The target was the ribonuclease P protein component from a Xanthomonadales bacterium.

Target sequence: MKFPRKVRLTRQTQFRDVFAKASVSRDRCFRVLGRSNQLDHSRLGLAVSKRNCRLASDRNRIKRVIRESFRHHQAVLSEKGGLDVVVLPAAASATMCNRELAASLAAHWENLSAKSRHQPEHKSRKDR

Starting binder: QSYLEIFEKAVRRVFKDDPEEYELYESMGDVLEDMGLYSAEDIMEFMKGLHEDLKRAFVELLQ

This is the structural model for those sequences.
């Protein structure tokens, strides 16, 4: 299964928790939020706004590009512990080609991985 | 109007002078819509513990 339930954010509390305390990576195409999840794998949530992307075909294309990029980068995102990631496309994403979207996402995954590196199961950083 | 529209009004009211926070909380509306969280109760539960001024503004606009 190319996007199984275990790698998806599906509950509102999961999304809320990311919004509450995320590292942010942003460019003109995407805002990408990442938060450590204490699992050995990363999970993806996404929402493509109708006001930012009016055409359903464009929304579906953008969702496909995001999911595919996430799947290919799961190892990098999870290298030092899993991340819960929410991808929020901006209006400009609708006018970008798939290659440009993929390049933007790849940079975001690297940026979030660099910002969020820490050990699974470790608590507060103050005693480590 | 729908409760998501009321939420959007609250976001505009609270973050009118903060475009980065406005964009972030507007995007929260996208998540609410995508998840089918349309009732005032669902929206209030989603906001719990996130931003007190936004929650307060939403409640005021429900009246």
């Amino acid at each position: 299964m190319k996007f199984p339930r275990k790698v998806r954010l599906t509950r509102q509390t999961q999304f809320r928790d990311v919004f509450a305390k995320a590292s942010v990576s942003r460019d003109r195409c995407f805002r990408v939020l990442g938060r450590s999840n204490q699992l050995d794998h990363s999970r993806l949530g996404l929402a493509v706004s109708k006001r930012n992307c009016r055409l359903a075909s464009d929304r579906n294309r953008i969702k496909r590009v995001i999911r595919e990029s996430f799947r290919h980068h799961q190892a990098v995102l999870s290298e030092k512990g899993g991340l819960d990631v929410v991808v929020l496309p901006a209006a400009a994403s609708a006018t970008m080609c798939n290659r440009e979207l993929a390049a933007s996402l790849a940079a975001h995954w690297e940026n979030l991985s660099a910002k969020s590196r820490h050990q699974p199961e470790h608590k507060s950083r103050k005693d480590r | 109007q729908s409760y998501l529209e009321i939420f959007e009004k609250a976001v505009r009211r609270v973050f009118k002078d903060d475009p980065e926070e406005y964009e972030l909380y507007e995007s929260m509306g996208d998540v609410l819509e995508d998840m089918g969280l349309y009732s005032a109760e669902d929206i209030m539960e989603f906001m719990k513990g996130l931003h007190e001024d936004l929650k307060r503004a939403f409640v005021e606009l429900l009246q």

No affinity was measured for any of these designs; the structures and the outcomes alike are predictions.

The first mutant changed binder Glu8 to Asp and Glu33 to Asp, and computed binding went up. On helix 1, Asp8 kept the salt bridge to target Arg51. On helix 2, Glu33 had only grazed target Lys50, whereas Asp33 lay against target Ser49 and Arg51 and hydrogen-bonded to the backbone of Lys50 and Arg51. The shorter side chain probably placed its carboxylate better against this loop, although the two replacements were not tested separately. This became the working design.

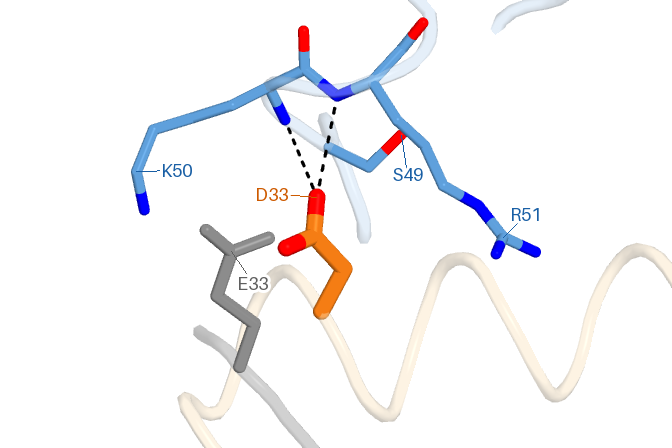
Binder Glu33 to Asp, with the old side chain in gray, the new one in orange, and target Ser49, Lys50 and Arg51 in blue. Only one of the repeated predictions is pictured each time, with dashes for its possible hydrogen bonds; a bond that most other predictions lack is treated as absent in the text.

Changing Glu52 to Pro in the binder's helix 4 left computed binding about level. Neither side chain had a lasting contact with the target, and a new salt bridge between binder Asp30 and target Arg31 brought no net benefit. The working design kept Glu52.

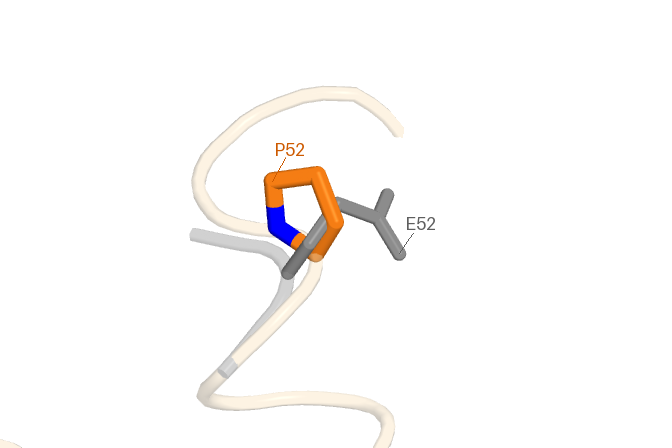
Binder Glu52 to Pro, with no target residue near enough to draw.

A mutant combining binder Phe46 to Val and Lys48 to Leu scored far below the working design. Phe46, on helix 3, had rested against target Gln12, Phe15, Arg16 and Phe19, while the loop residue Lys48 only brushed target Arg16. The mutant could not be placed reliably on the target, so there were no new contacts to read. Losing the broad aromatic ring seemed the likelier cause, but Leu48 may have contributed. Both were dropped.

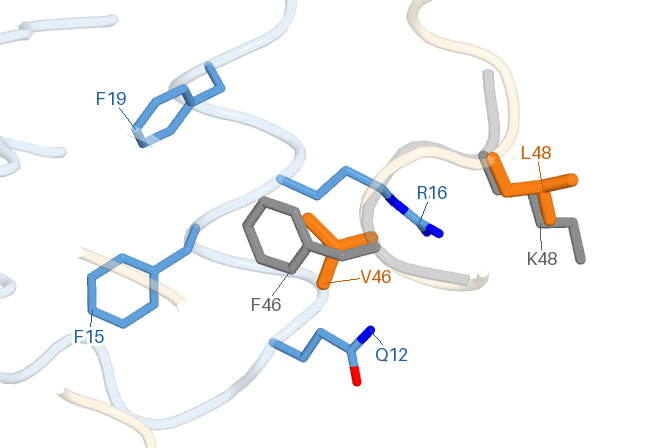
Binder Phe46 to Val and Lys48 to Leu, with target Gln12, Phe15, Arg16 and Phe19.

With Leu24 to Met on binder helix 2, computed binding went down sharply. Leucine had touched both Phe19 and Leu33 of the target; methionine reached only Phe19. Target Arg31 also traded its salt bridge with binder Glu23 for one with Asp30. The flexible methionine may have cost some hydrophobic packing while offering no new interaction of its own. Leu24 stayed.

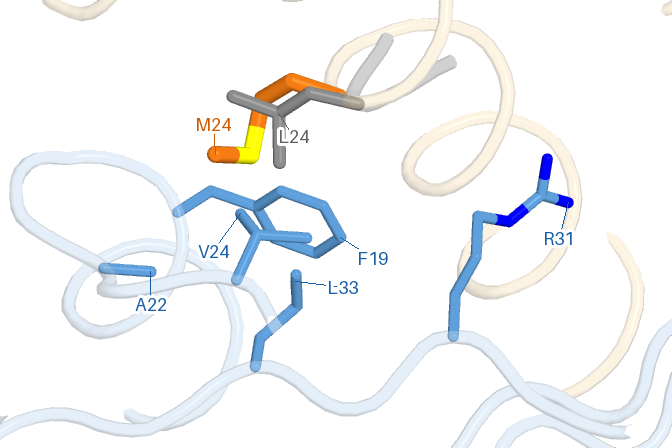
Binder Leu24 to Met among target Phe19, Ala22, Val24, Arg31 and Leu33.

Binder Leu24 to Val together with Asp30 to Asn, both on helix 2, was computed to be strongly unfavorable. The short valine held target Phe19 but lost Leu33. Asn30 still lay against target Ser49, but the salt bridge to Arg51 gave way to a hydrogen bond, and the bond to Asn52 disappeared. Binder Ser27 also lost its hydrogen bond to target Arg31. Either the reduced packing or the missing charge could have been responsible, and neither replacement was kept.

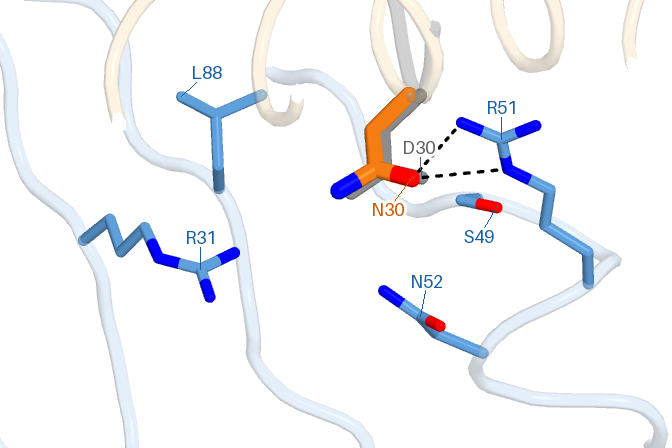
Binder Asp30 to Asn, with target Arg31, Ser49, Arg51, Asn52 and Leu88.

Leu37 to Glu, in the binder loop after helix 2, scored far below the working design and was discarded. Leucine had leaned on target Gln12, and glutamate found no steady partner. This suggested that the position needed a nonpolar side chain, since a carboxylate is costly to shield from water and tends to turn toward solvent.

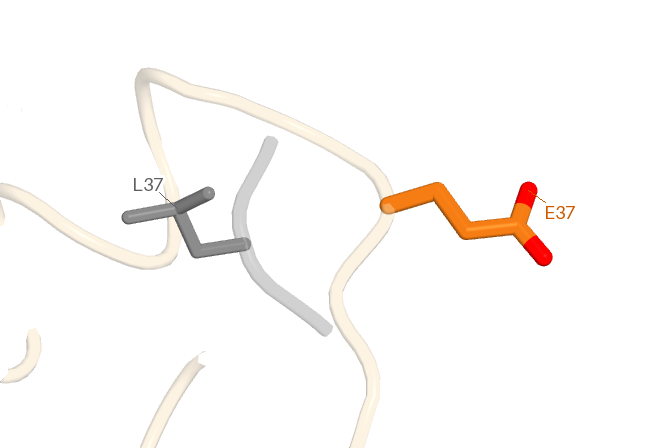
Binder Leu37 to Glu, with the old binder laid onto the new pose and no target residue close enough to show.

When binder Asp33 to Asn was paired with Phe46 to Tyr, computed binding went down a long way. Asn33 lost the hydrogen bonds to the backbone of target Lys50 and Arg51 and only skimmed Ser49 and Arg51. Tyr46 retained target Gln12 and Arg16 but lost Phe15 and Phe19. A neutral amide is a weaker hydrogen-bond acceptor than a carboxylate, and a hydroxyl is awkward in a nonpolar contact, so either could have done the damage. The working design was unchanged.

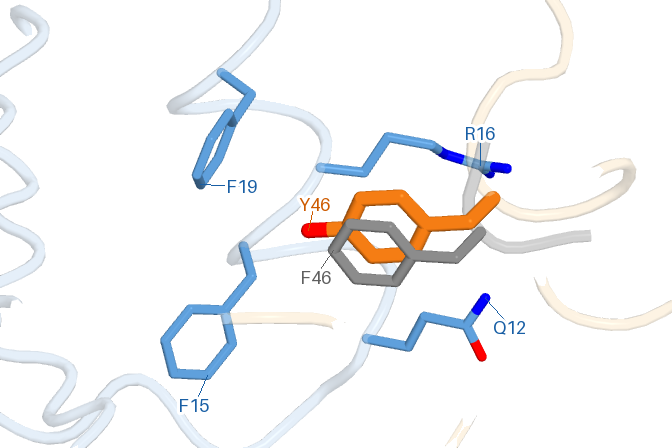
Binder Phe46 to Tyr beside target Gln12, Phe15, Arg16 and Phe19.

The binder replacements Ser27 to Tyr and Leu50 to Asp were together computed to be highly unfavorable. Ser27, on helix 2, had fitted against target Phe19 and Leu88 and hydrogen-bonded to Arg31, and the loop residue Leu50 had covered target Arg16 and Ala20. No trustworthy model of the mutant complex emerged. Tyrosine may have been too bulky for the serine's space, or aspartate too polar for the leucine's patch. Neither went forward.

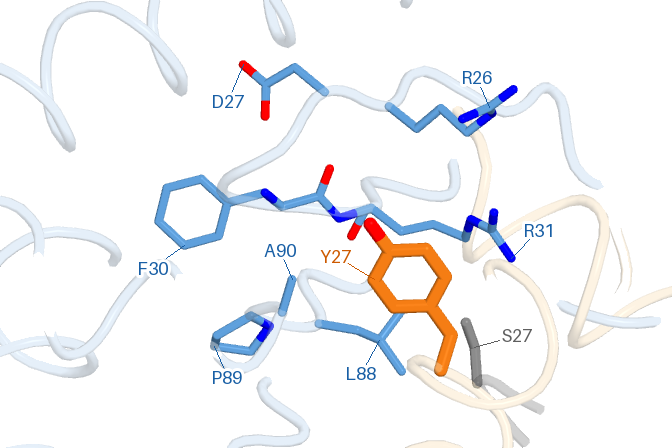
Binder Ser27 to Tyr, laid onto the earlier design's pose, with target residues including Arg26, Phe30, Arg31 and Leu88.

Asp34 to Ala, on binder helix 2, scored above the working design and took its place. Aspartate had pressed against target Ala47 and Val48 with no salt bridge or hydrogen bond to the target, and alanine sat against Ala47 and Ser49. A methyl group probably suited this close approach better than an unpaired charge. Elsewhere, binder Glu23 gained contact with target Val24 and lost its salt bridge to Arg31.

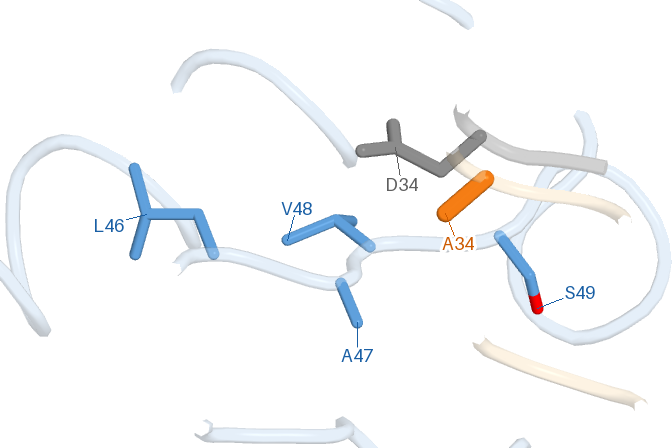
Binder Asp34 to Ala facing target Leu46, Ala47, Val48 and Ser49.

Replacing the binder's Leu50 with Met made computed binding go down. From its loop, leucine had spanned target Arg16, Phe19 and Ala20, whereas methionine touched only Arg16. Binder Glu23 also came away from target Val24. The branched shape of leucine seemed to matter on this helical surface, beyond simply being hydrophobic, and it was retained.

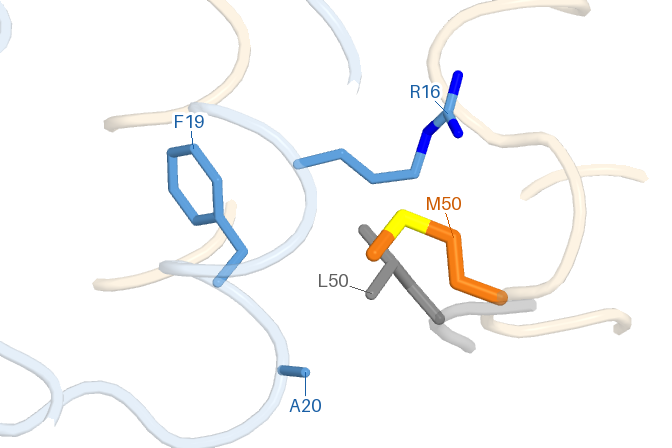
Binder Leu50 to Met next to target Arg16, Phe19 and Ala20.

Val31 to Ala, on binder helix 2, scored about even with the working design. Valine had contacted target Phe15, Phe19, Ala47 and Leu88, and alanine kept just Phe19. Binder Ala34 picked up target Val48, while binder Ser27 lost target Phe19. Valine's wider reach apparently gave it little net advantage, but with no gain from the replacement the working design stood.

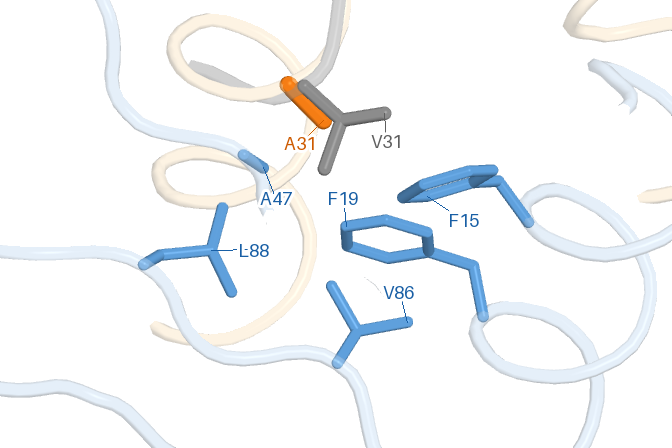
Binder Val31 to Ala, with target Phe15, Phe19, Ala47, Val86 and Leu88.

On binder helix 3, Glu45 to Asn was computed to be neutral and was not adopted. Both residues hydrogen-bonded to target Arg16 through their own backbone, which probably explained why the side chain made so little difference.

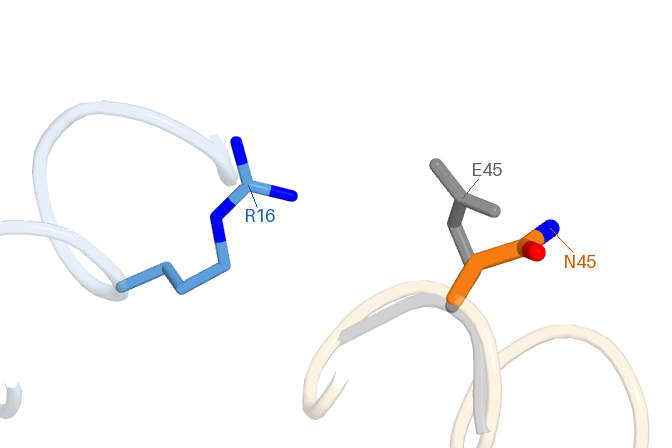
Binder Glu45 to Asn near target Arg16.

The next mutant carried Glu23 to Ala and Leu24 to His on binder helix 2, and computed binding went up. Glu23 had touched target Val24 and formed a salt bridge with Arg26; Ala23 scarcely reached target Arg26 and Arg31. His24 gave up target Leu33 but stayed against Phe19 and added a hydrogen bond to its backbone. Elsewhere, binder Glu26 lost a salt bridge to target Arg31, and binder Ser27 parted from target Phe19 and Leu88. The new hydrogen bond, which neither methionine nor valine could donate from its side chain, may have outweighed these losses, though Ala23 could also have contributed. Both entered the working design.

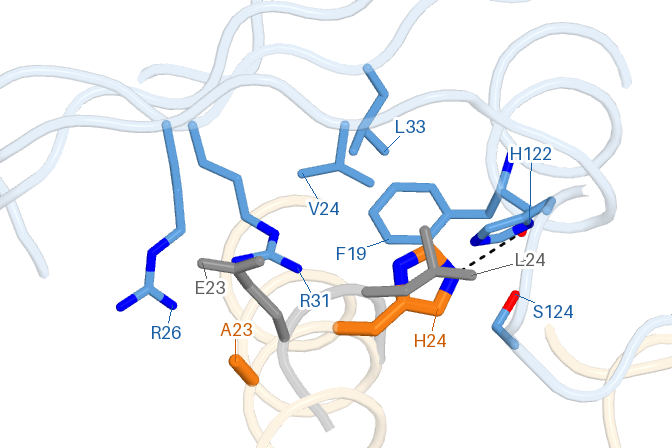
Binder Leu24 to His and Glu23 to Ala, with target residues including Phe19, Val24, Arg26, Arg31 and Leu33.

Binder Glu21 to Trp on helix 2, made with Glu52 to Gln on helix 4, left computed binding essentially unchanged. Neither position engaged the target steadily before or after, so even the large indole apparently found nothing to hold. Both glutamates stayed.

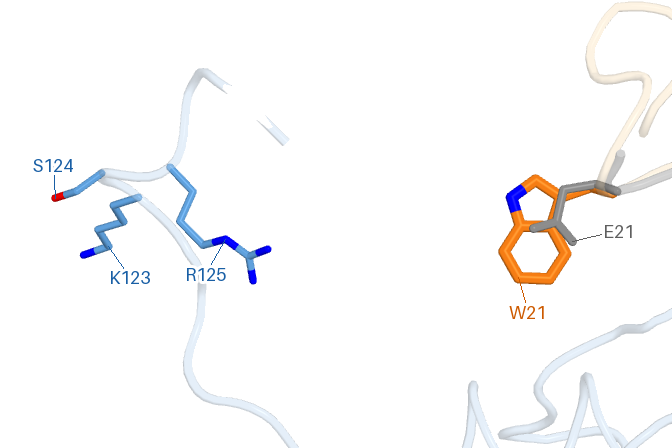
Binder Glu21 to Trp, with target Lys123, Ser124 and Arg125.

Binder Val31 to Ala came up again, now alongside Ala23 and His24, and it scored above the working design. As before, alanine kept target Phe19 and gave up Phe15, Ala47 and Leu88. This time, however, binder Ser27 recovered its contact with target Leu88. The smaller side chain may have let helix 2 settle better in its altered surroundings, which would explain how a previously neutral replacement became useful. Ala31 was carried forward.

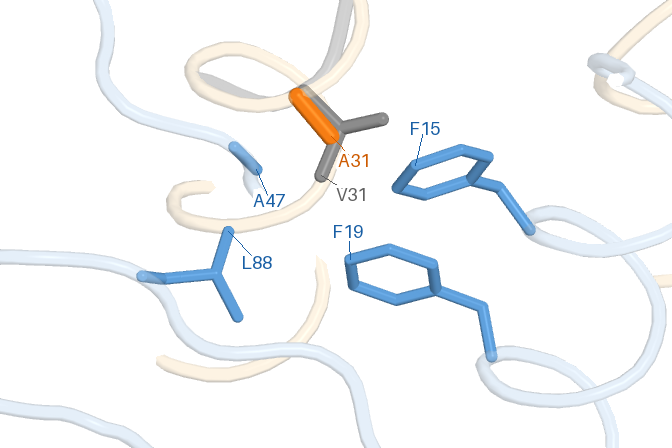
Binder Val31 to Ala opposite target Phe15, Phe19, Ala47 and Leu88.

Lys48 to Ser, in the loop after binder helix 3, was computed to be very unfavorable. Both residues made only glancing contact with target Arg16, so the local contacts did not explain the result. Farther off, binder Glu26 lost its backbone hydrogen bond to target Arg51 while gaining a salt bridge to target Arg26 and contact with Arg31, and binder His24 gained a hydrogen bond to the backbone of target Ala22. These changes hinted at a shift in how the binder sat. Lys48 was kept.

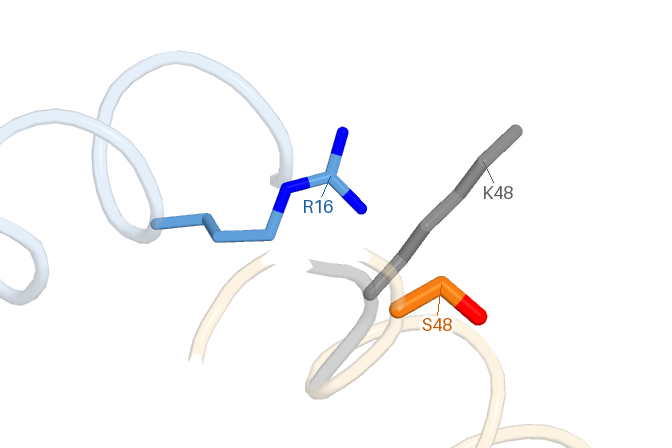
Binder Lys48 to Ser beside target Arg16.

A mutant with binder Tyr22 to Met and Leu37 to Ile scored on a par with the working design and did not replace it. Position 22, on helix 2, had no persistent target contact either way. In the loop, isoleucine preserved the contact with target Gln12 that glutamate had lost, consistent with a need for nonpolar bulk with some latitude in shape.

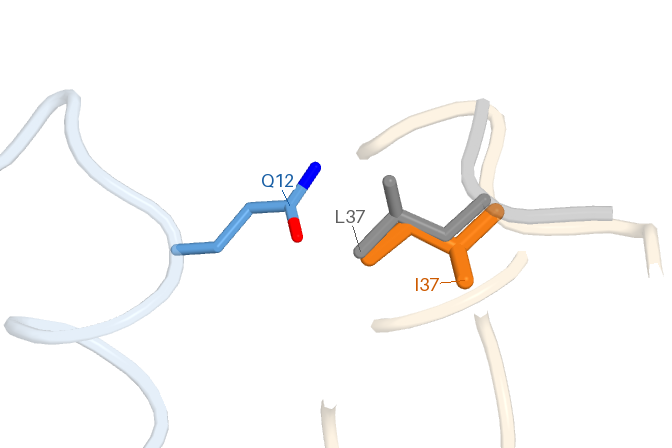
Binder Leu37 to Ile next to target Gln12.

After binder Val14 to Thr and Met35 to Leu, computed binding held about steady. Position 14, on helix 1, remained out of the interface. On helix 2, Met35 had touched target Gln12 and Phe15, and leucine kept only Phe15, while binder Asp33 gained contact with target Lys50. Leucine seemed an adequate substitute, but the pair was not taken up.

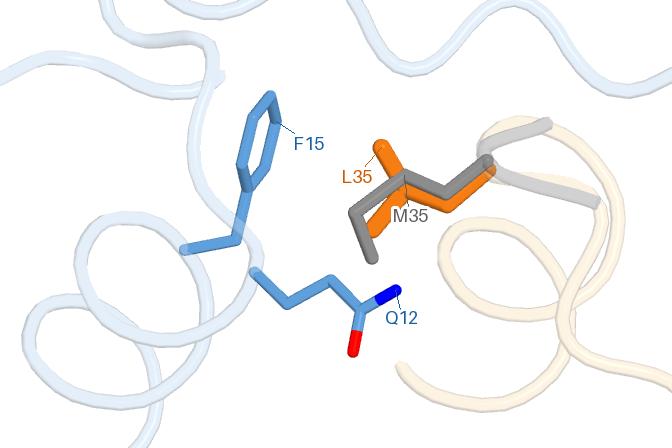
Binder Met35 to Leu, with target Gln12 and Phe15.

Binder Met35 to Ile combined with Phe46 to Tyr scored far below the working design and was set aside. Ile35 kept target Phe15 and lost Gln12, just as leucine had. Tyr46 touched the same target residues as phenylalanine, namely Gln12, Phe15 and Arg16, and binder Ser27 lost target Leu88. These modest changes did not account well for so large a fall. Tyrosine had now appeared in two poorly scoring mutants, casting suspicion on its hydroxyl, but a β-branched isoleucine in the helix could also have been at fault.

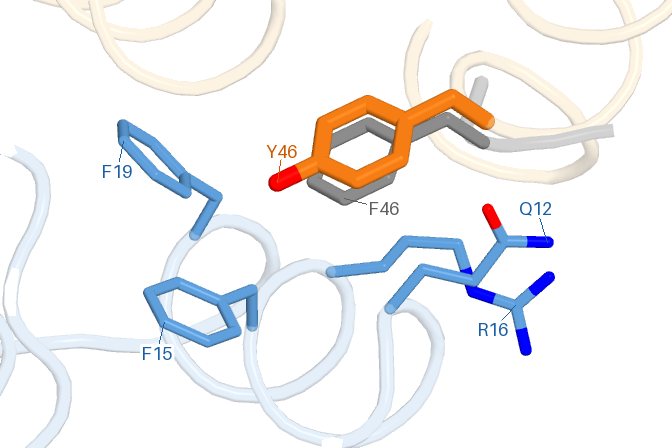
Binder Phe46 to Tyr facing target Gln12, Phe15, Arg16 and Phe19.

The best design overall carried Glu8 to Asp, Glu23 to Ala, Leu24 to His, Val31 to Ala, Glu33 to Asp and Asp34 to Ala. It scored far above the starting binder, and its interface was predicted with confidence.

Final binder: QSYLEIFDKAVRRVFKDDPEEYAHYESMGDALDAMGLYSAEDIMEFMKGLHEDLKRAFVELLQ

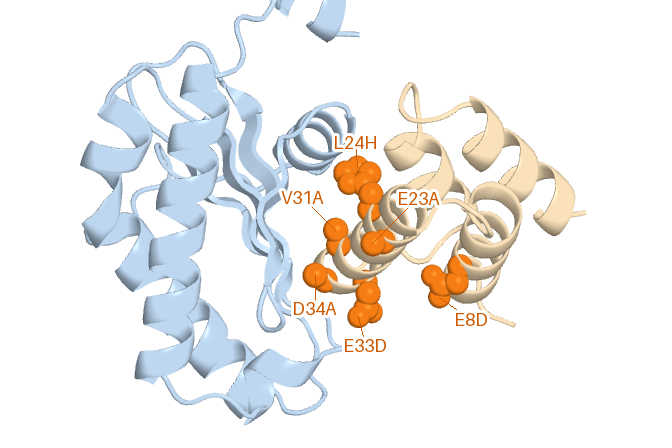
The whole final complex, with the target in pale blue, the binder in pale orange, and side chains that differ from the start as orange spheres.

Taken together, the predictions favored a binder that met the target's loop from Ala47 to Asn52 with short acidic side chains. Binder Asp8 and Asp30 formed salt bridges with target Arg51, Asp30 also bonded to target Asn52, and Asp33 held the loop's backbone, while the backbone of binder Glu26 gave Arg51 another partner. Where helix 2 ran close to the target, small residues were preferred: binder Ser27 against Leu88, Ala31 against Phe19, and Ala34 against Ala47, Val48 and Ser49. At binder position 24, histidine was favored in company with Ala23; in the final model it hydrogen-bonded to the backbone of target Phe19 and touched both Phe19 and Leu33.

Against the target helix from Gln12 to Ala20, the predictions favored nonpolar binder side chains: Met28, methionine or leucine at 35, leucine or isoleucine at 37, Phe46 and Leu50. They argued directly against methionine at 24 or 50, glutamate at 37 and serine in place of Lys48. On the less certain evidence of paired replacements, they also argued against neutralizing Asp30 or Asp33, exchanging Phe46 for valine or tyrosine, and placing valine at 24, tyrosine at 27, isoleucine at 35 or aspartate at 50.